Biochemist: The target is FAD assembly factor SdhE from Reyranella sp.: MSADTDLETRRKRLLYRSTYRGNKENDILLGQFARAHLGEFGAAELDQYERLLAVGDNDIYDWVSGKVEVPADQDSPVVRKLLAFRVRF

The starting binder is an antibody Fv: VH: DVKLQESGGGLVQPGGSLKLSCAASGFTFSDYWMSWVRQTPEKRLEWVAYISTVGSRKYYPDTVKGRFTISRDNAKNTLYLQMNSLKEDTAMYYCARVLHILGTILGMEVWGAGTTVTVSS VL: DIQMTQSPSSLSASLGGKVTITCKASQDIYSHLAWYQHKPGKGPRLLIHYASTLQPGIPSRFSGSGSGRDYSFSISNLEPEDIATYYCLQLYSSDTFGGGTKLEIK

This is the structural model for those sequences.
Amino acid sequence: MSADTDLETRRKRLLYRSTYRGNKENDILLGQFARAHLGEFGAAELDQYERLLAVGDNDIYDWVSGKVEVPADQDSPVVRKLLAFRVRF
Amino acid sequence: DVKLQESGGGLVQPGGSLKLSCAASGFTFSDYWMSWVRQTPEKRLEWVAYISTVGSRKYYPDTVKGRFTISRDNAKNTLYLQMNSLKEDTAMYYCARVLHILGTILGMEVWGAGTTVTVSS
Amino acid sequence: DIQMTQSPSSLSASLGGKVTITCKASQDIYSHLAWYQHKPGKGPRLLIHYASTLQPGIPSRFSGSGSGRDYSFSISNLEPEDIATYYCLQLYSSDTFGGGTKLEIK
């Protein structure tokens, strides 16, 4: 398998994890975000995104809603893109 | 009921500074994103700033970035706009409550009546 | 920035009639569009968000539609209280208003 095929396989897995977390609000947000951005992510951005997906749903919601500032050790270019993302309804 | 009251407008020289205030009542201020929007003498509406519920996130268009600072005091139910290095900033300034769902701004749903800022030499 | 071309800039219509105002975006905005009514001496009033969703308390004679770059706003059964300037606002990126439409009743 080529390096490009490995990245595409990783993107598909992360898209699935983004869409089916089991939390309605975060499935909508992260599912749409993944569909919009994973195709442009290289290995470094995919690493950042995978770490983000490990964060609890309440923490992600609190960051996106602006109720809690993103902790410095969780801040990344990918997290900043998530905070700028506008959900479609 | 829900009310927003702007104050602090006035006449200011180019290069000067002014701080606007907006008093909120009739709703839980700390639950809402807030905004400043202005209307120019040409009757154009321009978004000026957004601030998140606790103030952790602030957004500005390029026209005011670096010169204006939005802030809030949730204990006083008050929104602020610090305006520095004033230039082509003459306008009616409106305070607004934001409709915000799932990290997405959908509009400014409640507005004050505005306060006038005039930048004149 | 996304340019919003609002048409027409002014409009005259009869009581009981219907008017339509359009906004065209310079790129897709995915229905992130709101419509506002603005009367002198007051703050703007949000009528419609997300292209077609009426705000609570707004009469059903106000409507919005569209997708992609092309959006429309209509008022049917015009009443004297509808005299105002109307604006669209795109909320997809760097949020920008259309130029406005001044509605007069003849």

How does it sit?

Structural biologist: All structures and binding changes here come from computer prediction, with nothing measured at the bench. H: and L: mark the binder's heavy and light chains, each numbered sequentially.

The Fv covers two main patches. H:Trp33 and CDR-H2 meet the target's Val64 to Glu69 stretch, where a helix runs into a loop, and hydrogen bond to its backbone. CDR-H3 and the light chain surround the target's tail, Arg86 to Phe89, with L:Asp95 forming a salt bridge to Arg86.

Biochemist: The first step is L:p.Tyr30Trp, in CDR-L1. What happens?

Structural biologist: Predicted binding is essentially unchanged. Tyrosine and tryptophan both lie against target Arg88. Either aromatic face can suit an arginine, and the larger ring finds no additional partner. The starting design remains the running best.

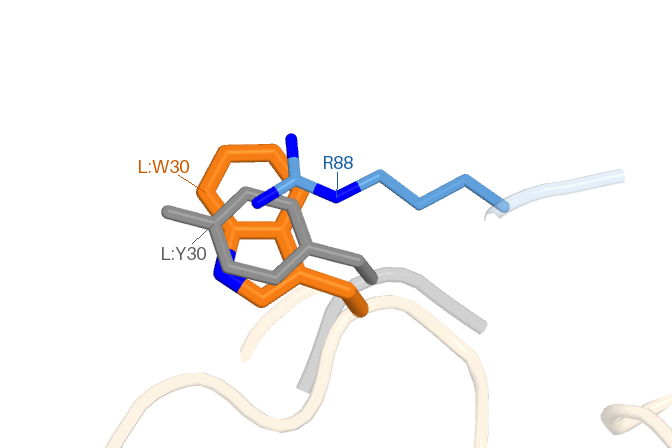
L:p.Tyr30Trp beside target Arg88, with the old side chain gray, the new one orange and the target's residues blue. Dashes in these pictures mark polar contacts in a single prediction; the description keeps to bonds found in a majority of the models.

Biochemist: And H:p.Thr53Lys, in CDR-H2?

Structural biologist: Predicted binding is greatly improved. Threonine hydrogen bonds to the backbone of target Gly66. Lysine lies along Ser65, Gly66 and Lys67, and its own backbone bonds to that of Gly66. H:Val54 gains a backbone bond to Gly66 too and reaches target Val68, while H:Leu102 picks up target Ile28. No salt bridge appears, so I infer that the long side chain helps seat the two loops together. The edit joins the running best.

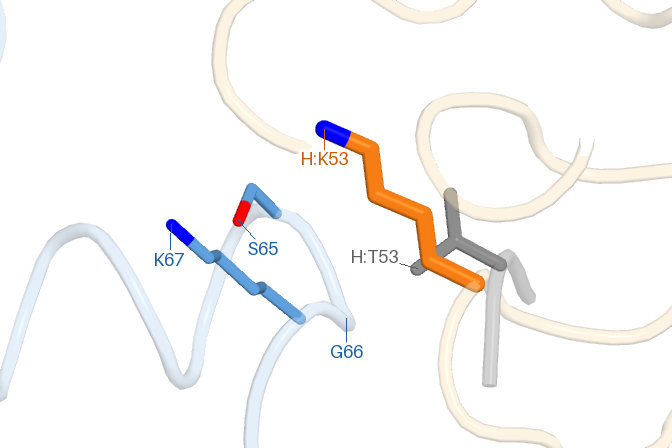
H:p.Thr53Lys with target Ser65, Gly66 and Lys67.

Biochemist: What does H:p.Trp33Gln do in CDR-H1?

Structural biologist: It leaves predicted binding sharply reduced. Tryptophan hydrogen bonds to the backbone of target Ser65, whereas glutamine holds no stable contact. H:Arg57 also loses its bonds to the backbone of target Trp63 and Val64. Glutamine can donate a hydrogen bond, but probably lacks the rigid bulk that positions the donor and supports neighbouring residues. Tryptophan stays.

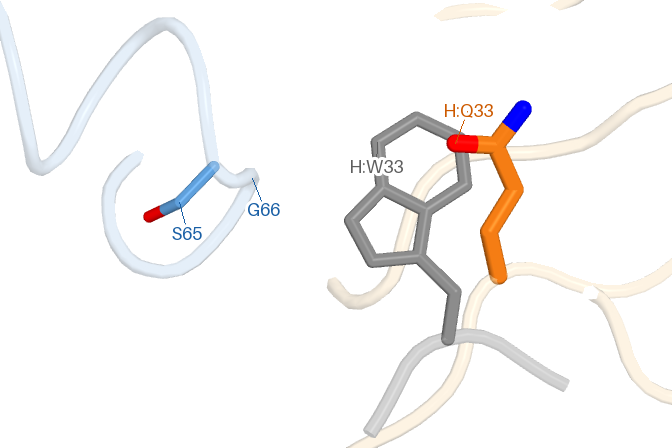
H:p.Trp33Gln near target Ser65 and Gly66.

Biochemist: Next, H:p.Leu102Phe in CDR-H3 comes together with L:p.His32Phe in CDR-L1.

Structural biologist: Predicted binding is much reduced, and the pair is dropped. H:Leu102 nestles among target Glu25, Ile28 and Val87. Phenylalanine keeps Glu25 but trades the other two for Asn26, Leu29 and Tyr61. L:Phe32 touches target Arg86, as the histidine does, and adds Arg88. This step alone cannot divide the effect between them.

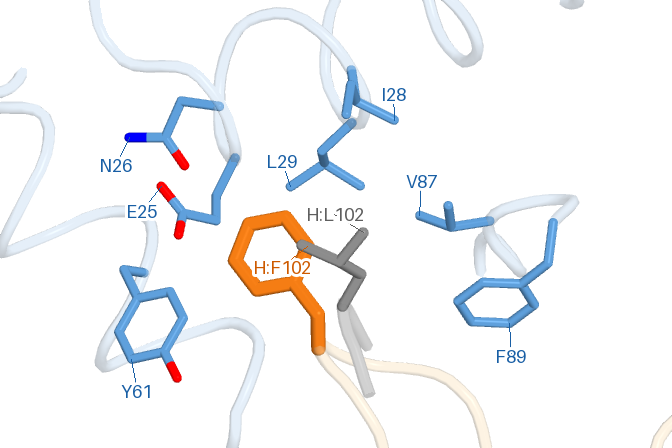
H:p.Leu102Phe amid target Glu25, Asn26, Ile28, Leu29, Tyr61, Val87 and Phe89.

Biochemist: Then what about H:p.Leu102Phe by itself?

Structural biologist: Again predicted binding is greatly reduced, so this edit could account for the previous loss. The ring meets target Glu25, Tyr61 and Phe89, once more giving up Ile28 and Val87, and H:Lys53 slips off target Ser65. Both side chains are hydrophobic, which suggests that shape matters: branched leucine fits where a flat ring cannot. Leucine is kept.

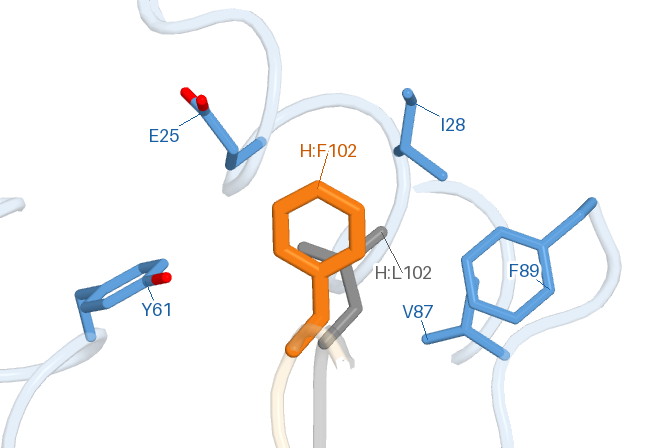
H:p.Leu102Phe with target Glu25, Ile28, Tyr61, Val87 and Phe89.

Biochemist: How does the CDR-H3 pair H:p.Thr104Leu and H:p.Leu106Tyr fare?

Structural biologist: Predicted binding is heavily reduced. In the running best, H:Thr104 rests against target Arg86 and Phe89 and hydrogen bonds to the Val87 backbone, while H:Leu106 touches Phe89. The variant cannot be placed reliably, so its contacts are unknown. Losing the hydroxyl or crowding the tail could each contribute. Neither edit is retained.

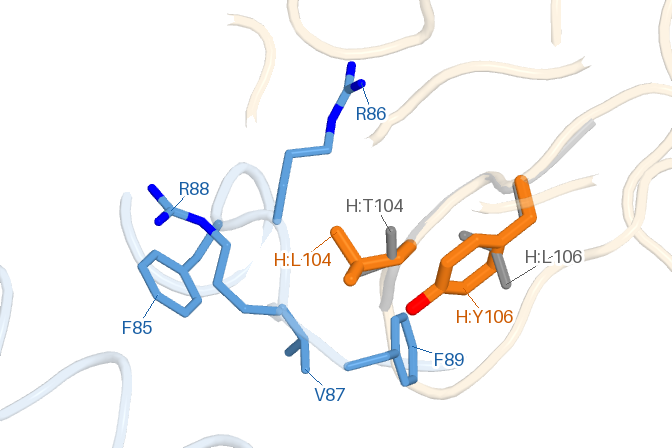
H:p.Thr104Leu and H:p.Leu106Tyr, overlaid on the earlier design's pose, beside target Phe85 to Phe89.

Biochemist: Suppose that position stays polar, with H:p.Thr104Gln?

Structural biologist: Predicted binding is reduced by a wide margin. Glutamine still touches target Arg86, Val87 and Phe89, but its hydrogen bond goes to the backbone of Phe85 instead of Val87. L:Tyr92 gains contact with Arg86, yet H:Leu102 loses Ile28 and Val87, and H:Ser52 loses Gly66. The longer side chain seems to disturb the fit around it, so threonine stays.

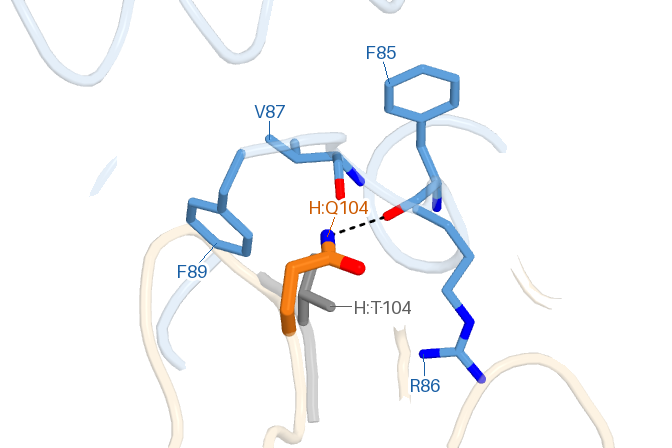
H:p.Thr104Gln with target Phe85, Arg86, Val87 and Phe89.

Biochemist: What follows from H:p.Ser56Ala, in CDR-H2, with H:p.Thr104Phe?

Structural biologist: The pair gives strongly reduced predicted binding and is set aside. H:Ser56 ordinarily touches target Glu69 and H:Thr104 holds the tail, but this variant has no trustworthy placement. Every replacement at H:104 has been larger than threonine and has lost ground, suggesting limited room. The alanine's share is unknown.

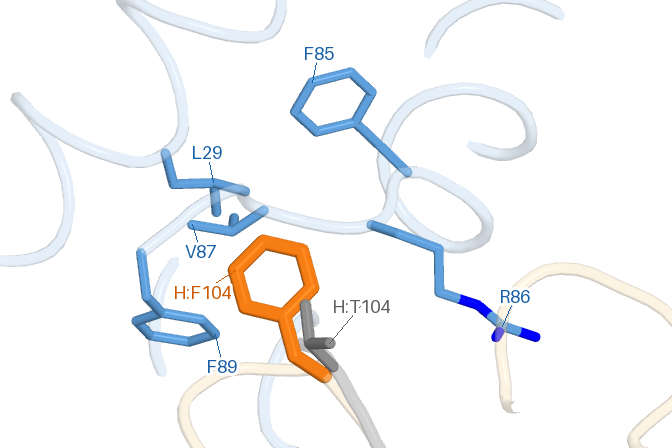
H:p.Thr104Phe, overlaid on the earlier design's pose, with target Leu29, Phe85, Arg86, Val87 and Phe89.

Biochemist: And L:p.Ser93Leu, in CDR-L3?

Structural biologist: Predicted binding is reduced. Neither serine nor leucine makes lasting contact with the target, so the contacts don't explain it. The running best keeps serine.

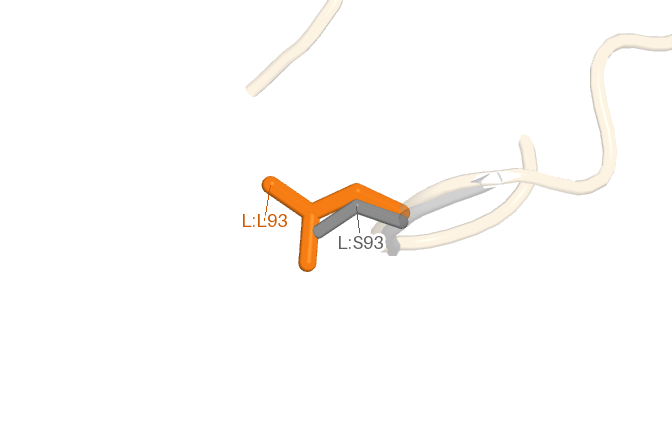
L:p.Ser93Leu, with no target residue near enough to be drawn.

Biochemist: Back in CDR-H2, what comes of H:p.Arg57Tyr?

Structural biologist: Here predicted binding is greatly reduced. Arginine hydrogen bonds to the backbone of target Trp63, Val64 and Leu83. Tyrosine touches Gly66 and Leu83 but retains only the bond to Trp63. H:Lys53 also loses its backbone bond to Gly66, H:Ser52 leaves that residue, and H:Val54 leaves Val68. A helix end exposes carbonyls, which arginine's spread of donors probably serves better than a lone hydroxyl. Arginine stays.

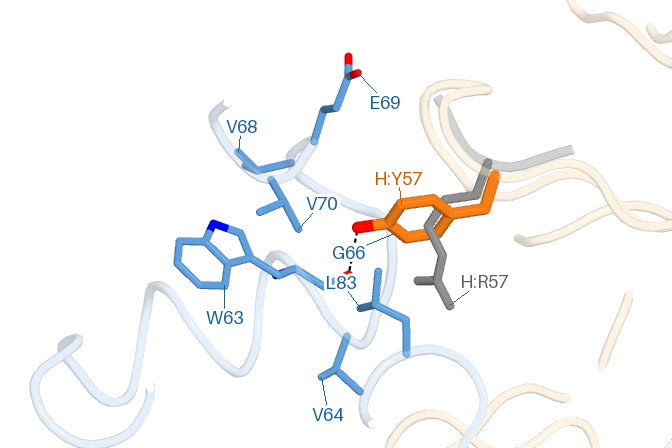
H:p.Arg57Tyr with nearby target residues including Trp63, Val64, Gly66 and Leu83.

Biochemist: Now H:p.His100Gln, in CDR-H3, is combined with L:p.His32Phe. What is the result?

Structural biologist: Predicted binding is improved, and both edits enter the running best. H:His100 simply touches target Ser65, while glutamine keeps that contact and adds a hydrogen bond to its backbone. L:Phe32 extends the histidine's contact with target Arg86 to Arg88. A flexible amide suits exposed backbone, and an aromatic face suits arginines. Both are plausible contributors, but neither edit is seen alone.

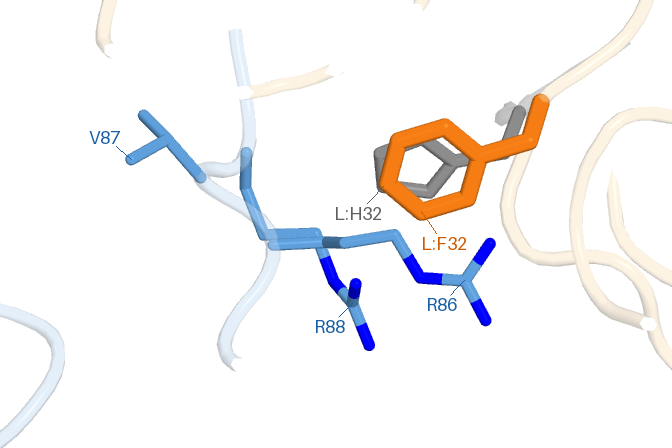
L:p.His32Phe beside target Arg86, Val87 and Arg88.

Biochemist: What about L:p.Tyr92Arg, in CDR-L3?

Structural biologist: With that edit, predicted binding is reduced. Both residues hydrogen bond to target Arg86 through their own backbone, so the contacts show no cause. Added positive charge near an arginine-rich tail may be unfavorable, though that is inference. Tyrosine remains.

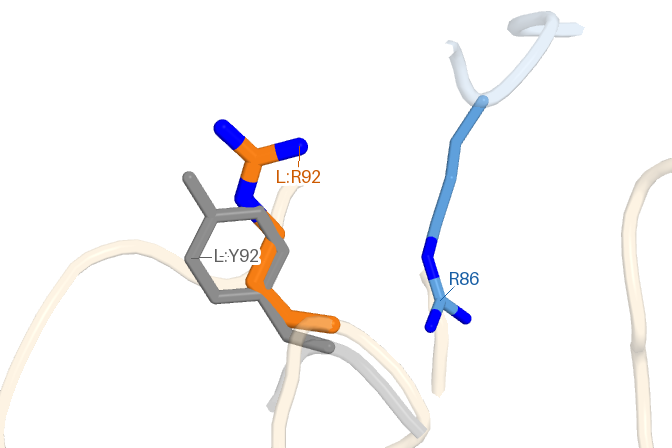
L:p.Tyr92Arg next to target Arg86.

Biochemist: How does H:p.Arg57His compare?

Structural biologist: Predicted binding is severely reduced. In the running best, arginine bonds to the backbone of target Trp63 and Val64 and leans on Leu83. With histidine, the complex has no dependable arrangement. Like tyrosine, it presumably cannot match arginine's mix of reach, charge and donors, and it is discarded.

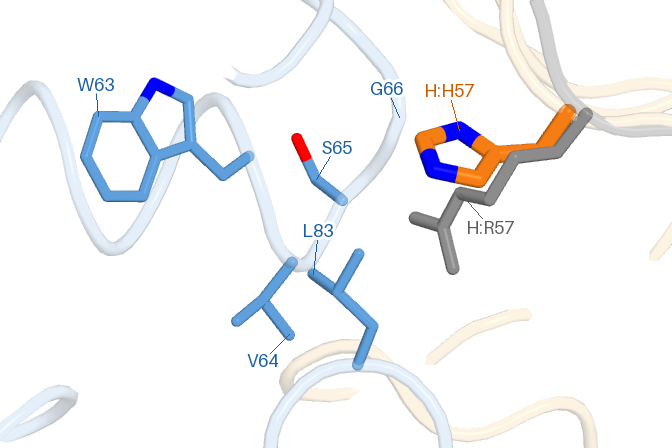
H:p.Arg57His with target Trp63, Val64, Ser65, Gly66 and Leu83.

Biochemist: And H:p.Val54Met, in the same loop?

Structural biologist: The outcome is a large reduction in predicted binding. Valine sits against target Lys67 and Val68, with its backbone bonded to Gly66. Methionine only grazes Gly66 and Lys67. H:Ser56 gains a hydrogen bond to target Glu69, but H:Lys53 loses its Gly66 bond and H:Arg57 leaves Leu83. Compact, branched valine probably lets the backbones approach closely, and it is retained.

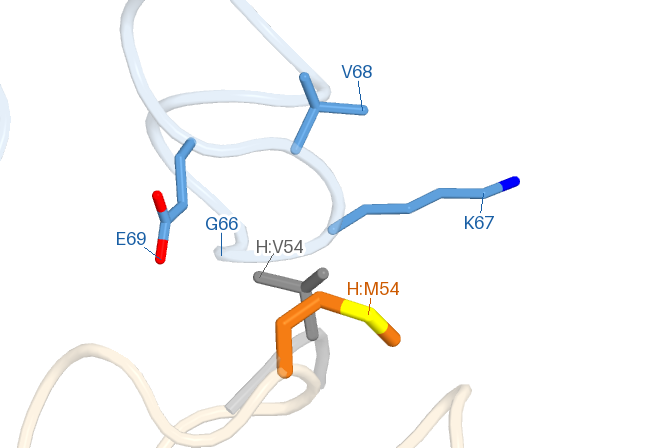
H:p.Val54Met along target Gly66, Lys67, Val68 and Glu69.

Biochemist: What happens with H:p.Lys53Leu plus L:p.Phe32Tyr?

Structural biologist: Predicted binding is greatly reduced, so neither carries forward. H:Leu53 covers target Ser65 to Lys67 as lysine does, but without the backbone bond to Gly66. L:Tyr32 keeps target Arg86 and exchanges the Arg88 contact for a hydrogen bond to the Val87 backbone. H:Trp33 gains packing against Ser65, while H:Gln100 loses that residue entirely and H:Val54 loses Val68. Covering the loop is apparently not enough, although the two edits cannot be separated.

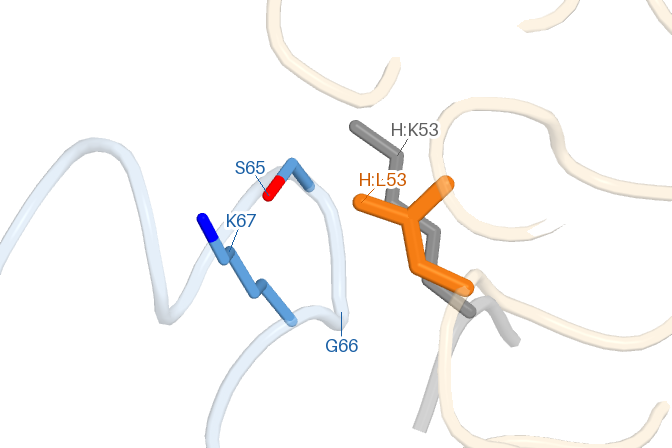
H:p.Lys53Leu with target Ser65, Gly66 and Lys67.

Biochemist: Which design is best overall?

Structural biologist: The one carrying H:p.Thr53Lys, H:p.His100Gln and L:p.His32Phe. Its predicted binding is greatly improved over the start, and its interface is modelled with confidence. Its sequence is: VH: DVKLQESGGGLVQPGGSLKLSCAASGFTFSDYWMSWVRQTPEKRLEWVAYISKVGSRKYYPDTVKGRFTISRDNAKNTLYLQMNSLKEDTAMYYCARVLQILGTILGMEVWGAGTTVTVSS VL: DIQMTQSPSSLSASLGGKVTITCKASQDIYSFLAWYQHKPGKGPRLLIHYASTLQPGIPSRFSGSGSGRDYSFSISNLEPEDIATYYCLQLYSSDTFGGGTKLEIK

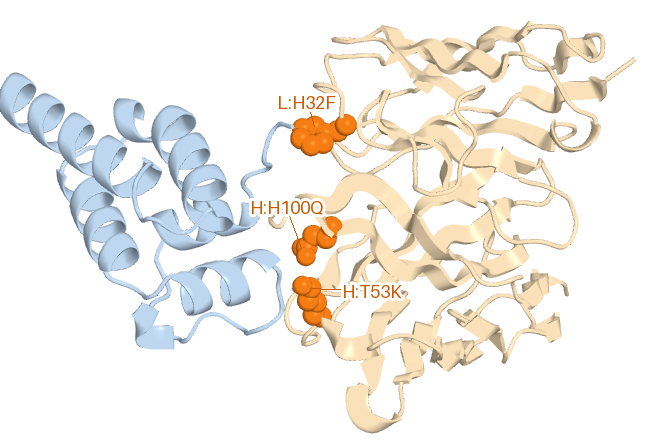
The whole final complex, with the target pale blue, the binder pale orange and side chains that differ from the start as orange spheres.

Biochemist: So what does this target want from a binder?

Structural biologist: The predictions favor a close fit to exposed backbone in both patches. Along target Trp63 to Val68, that means a rigid aromatic donor at H:Trp33, a long side chain at H:Lys53, a compact one at H:Val54, and arginine's reach and donors at H:Arg57. The amide of H:Gln100 also suits this stretch, though its support comes from a paired edit.

Between target Ile28 and Val87, they favor branched, aliphatic H:Leu102. The tail prefers small, polar H:Thr104 bonded to Val87, with aromatic faces at L:30 and probably L:32 against its arginines. L:Tyr50 and H:Leu106 also contact Phe89, though neither is varied alone.

The predictions argue against rings at H:57 or H:102, larger residues at H:54 or H:104, glutamine at H:33, arginine at L:92 and leucine at L:93. A new contact or hydrogen bond is a poor trade when it unseats those already holding the two patches.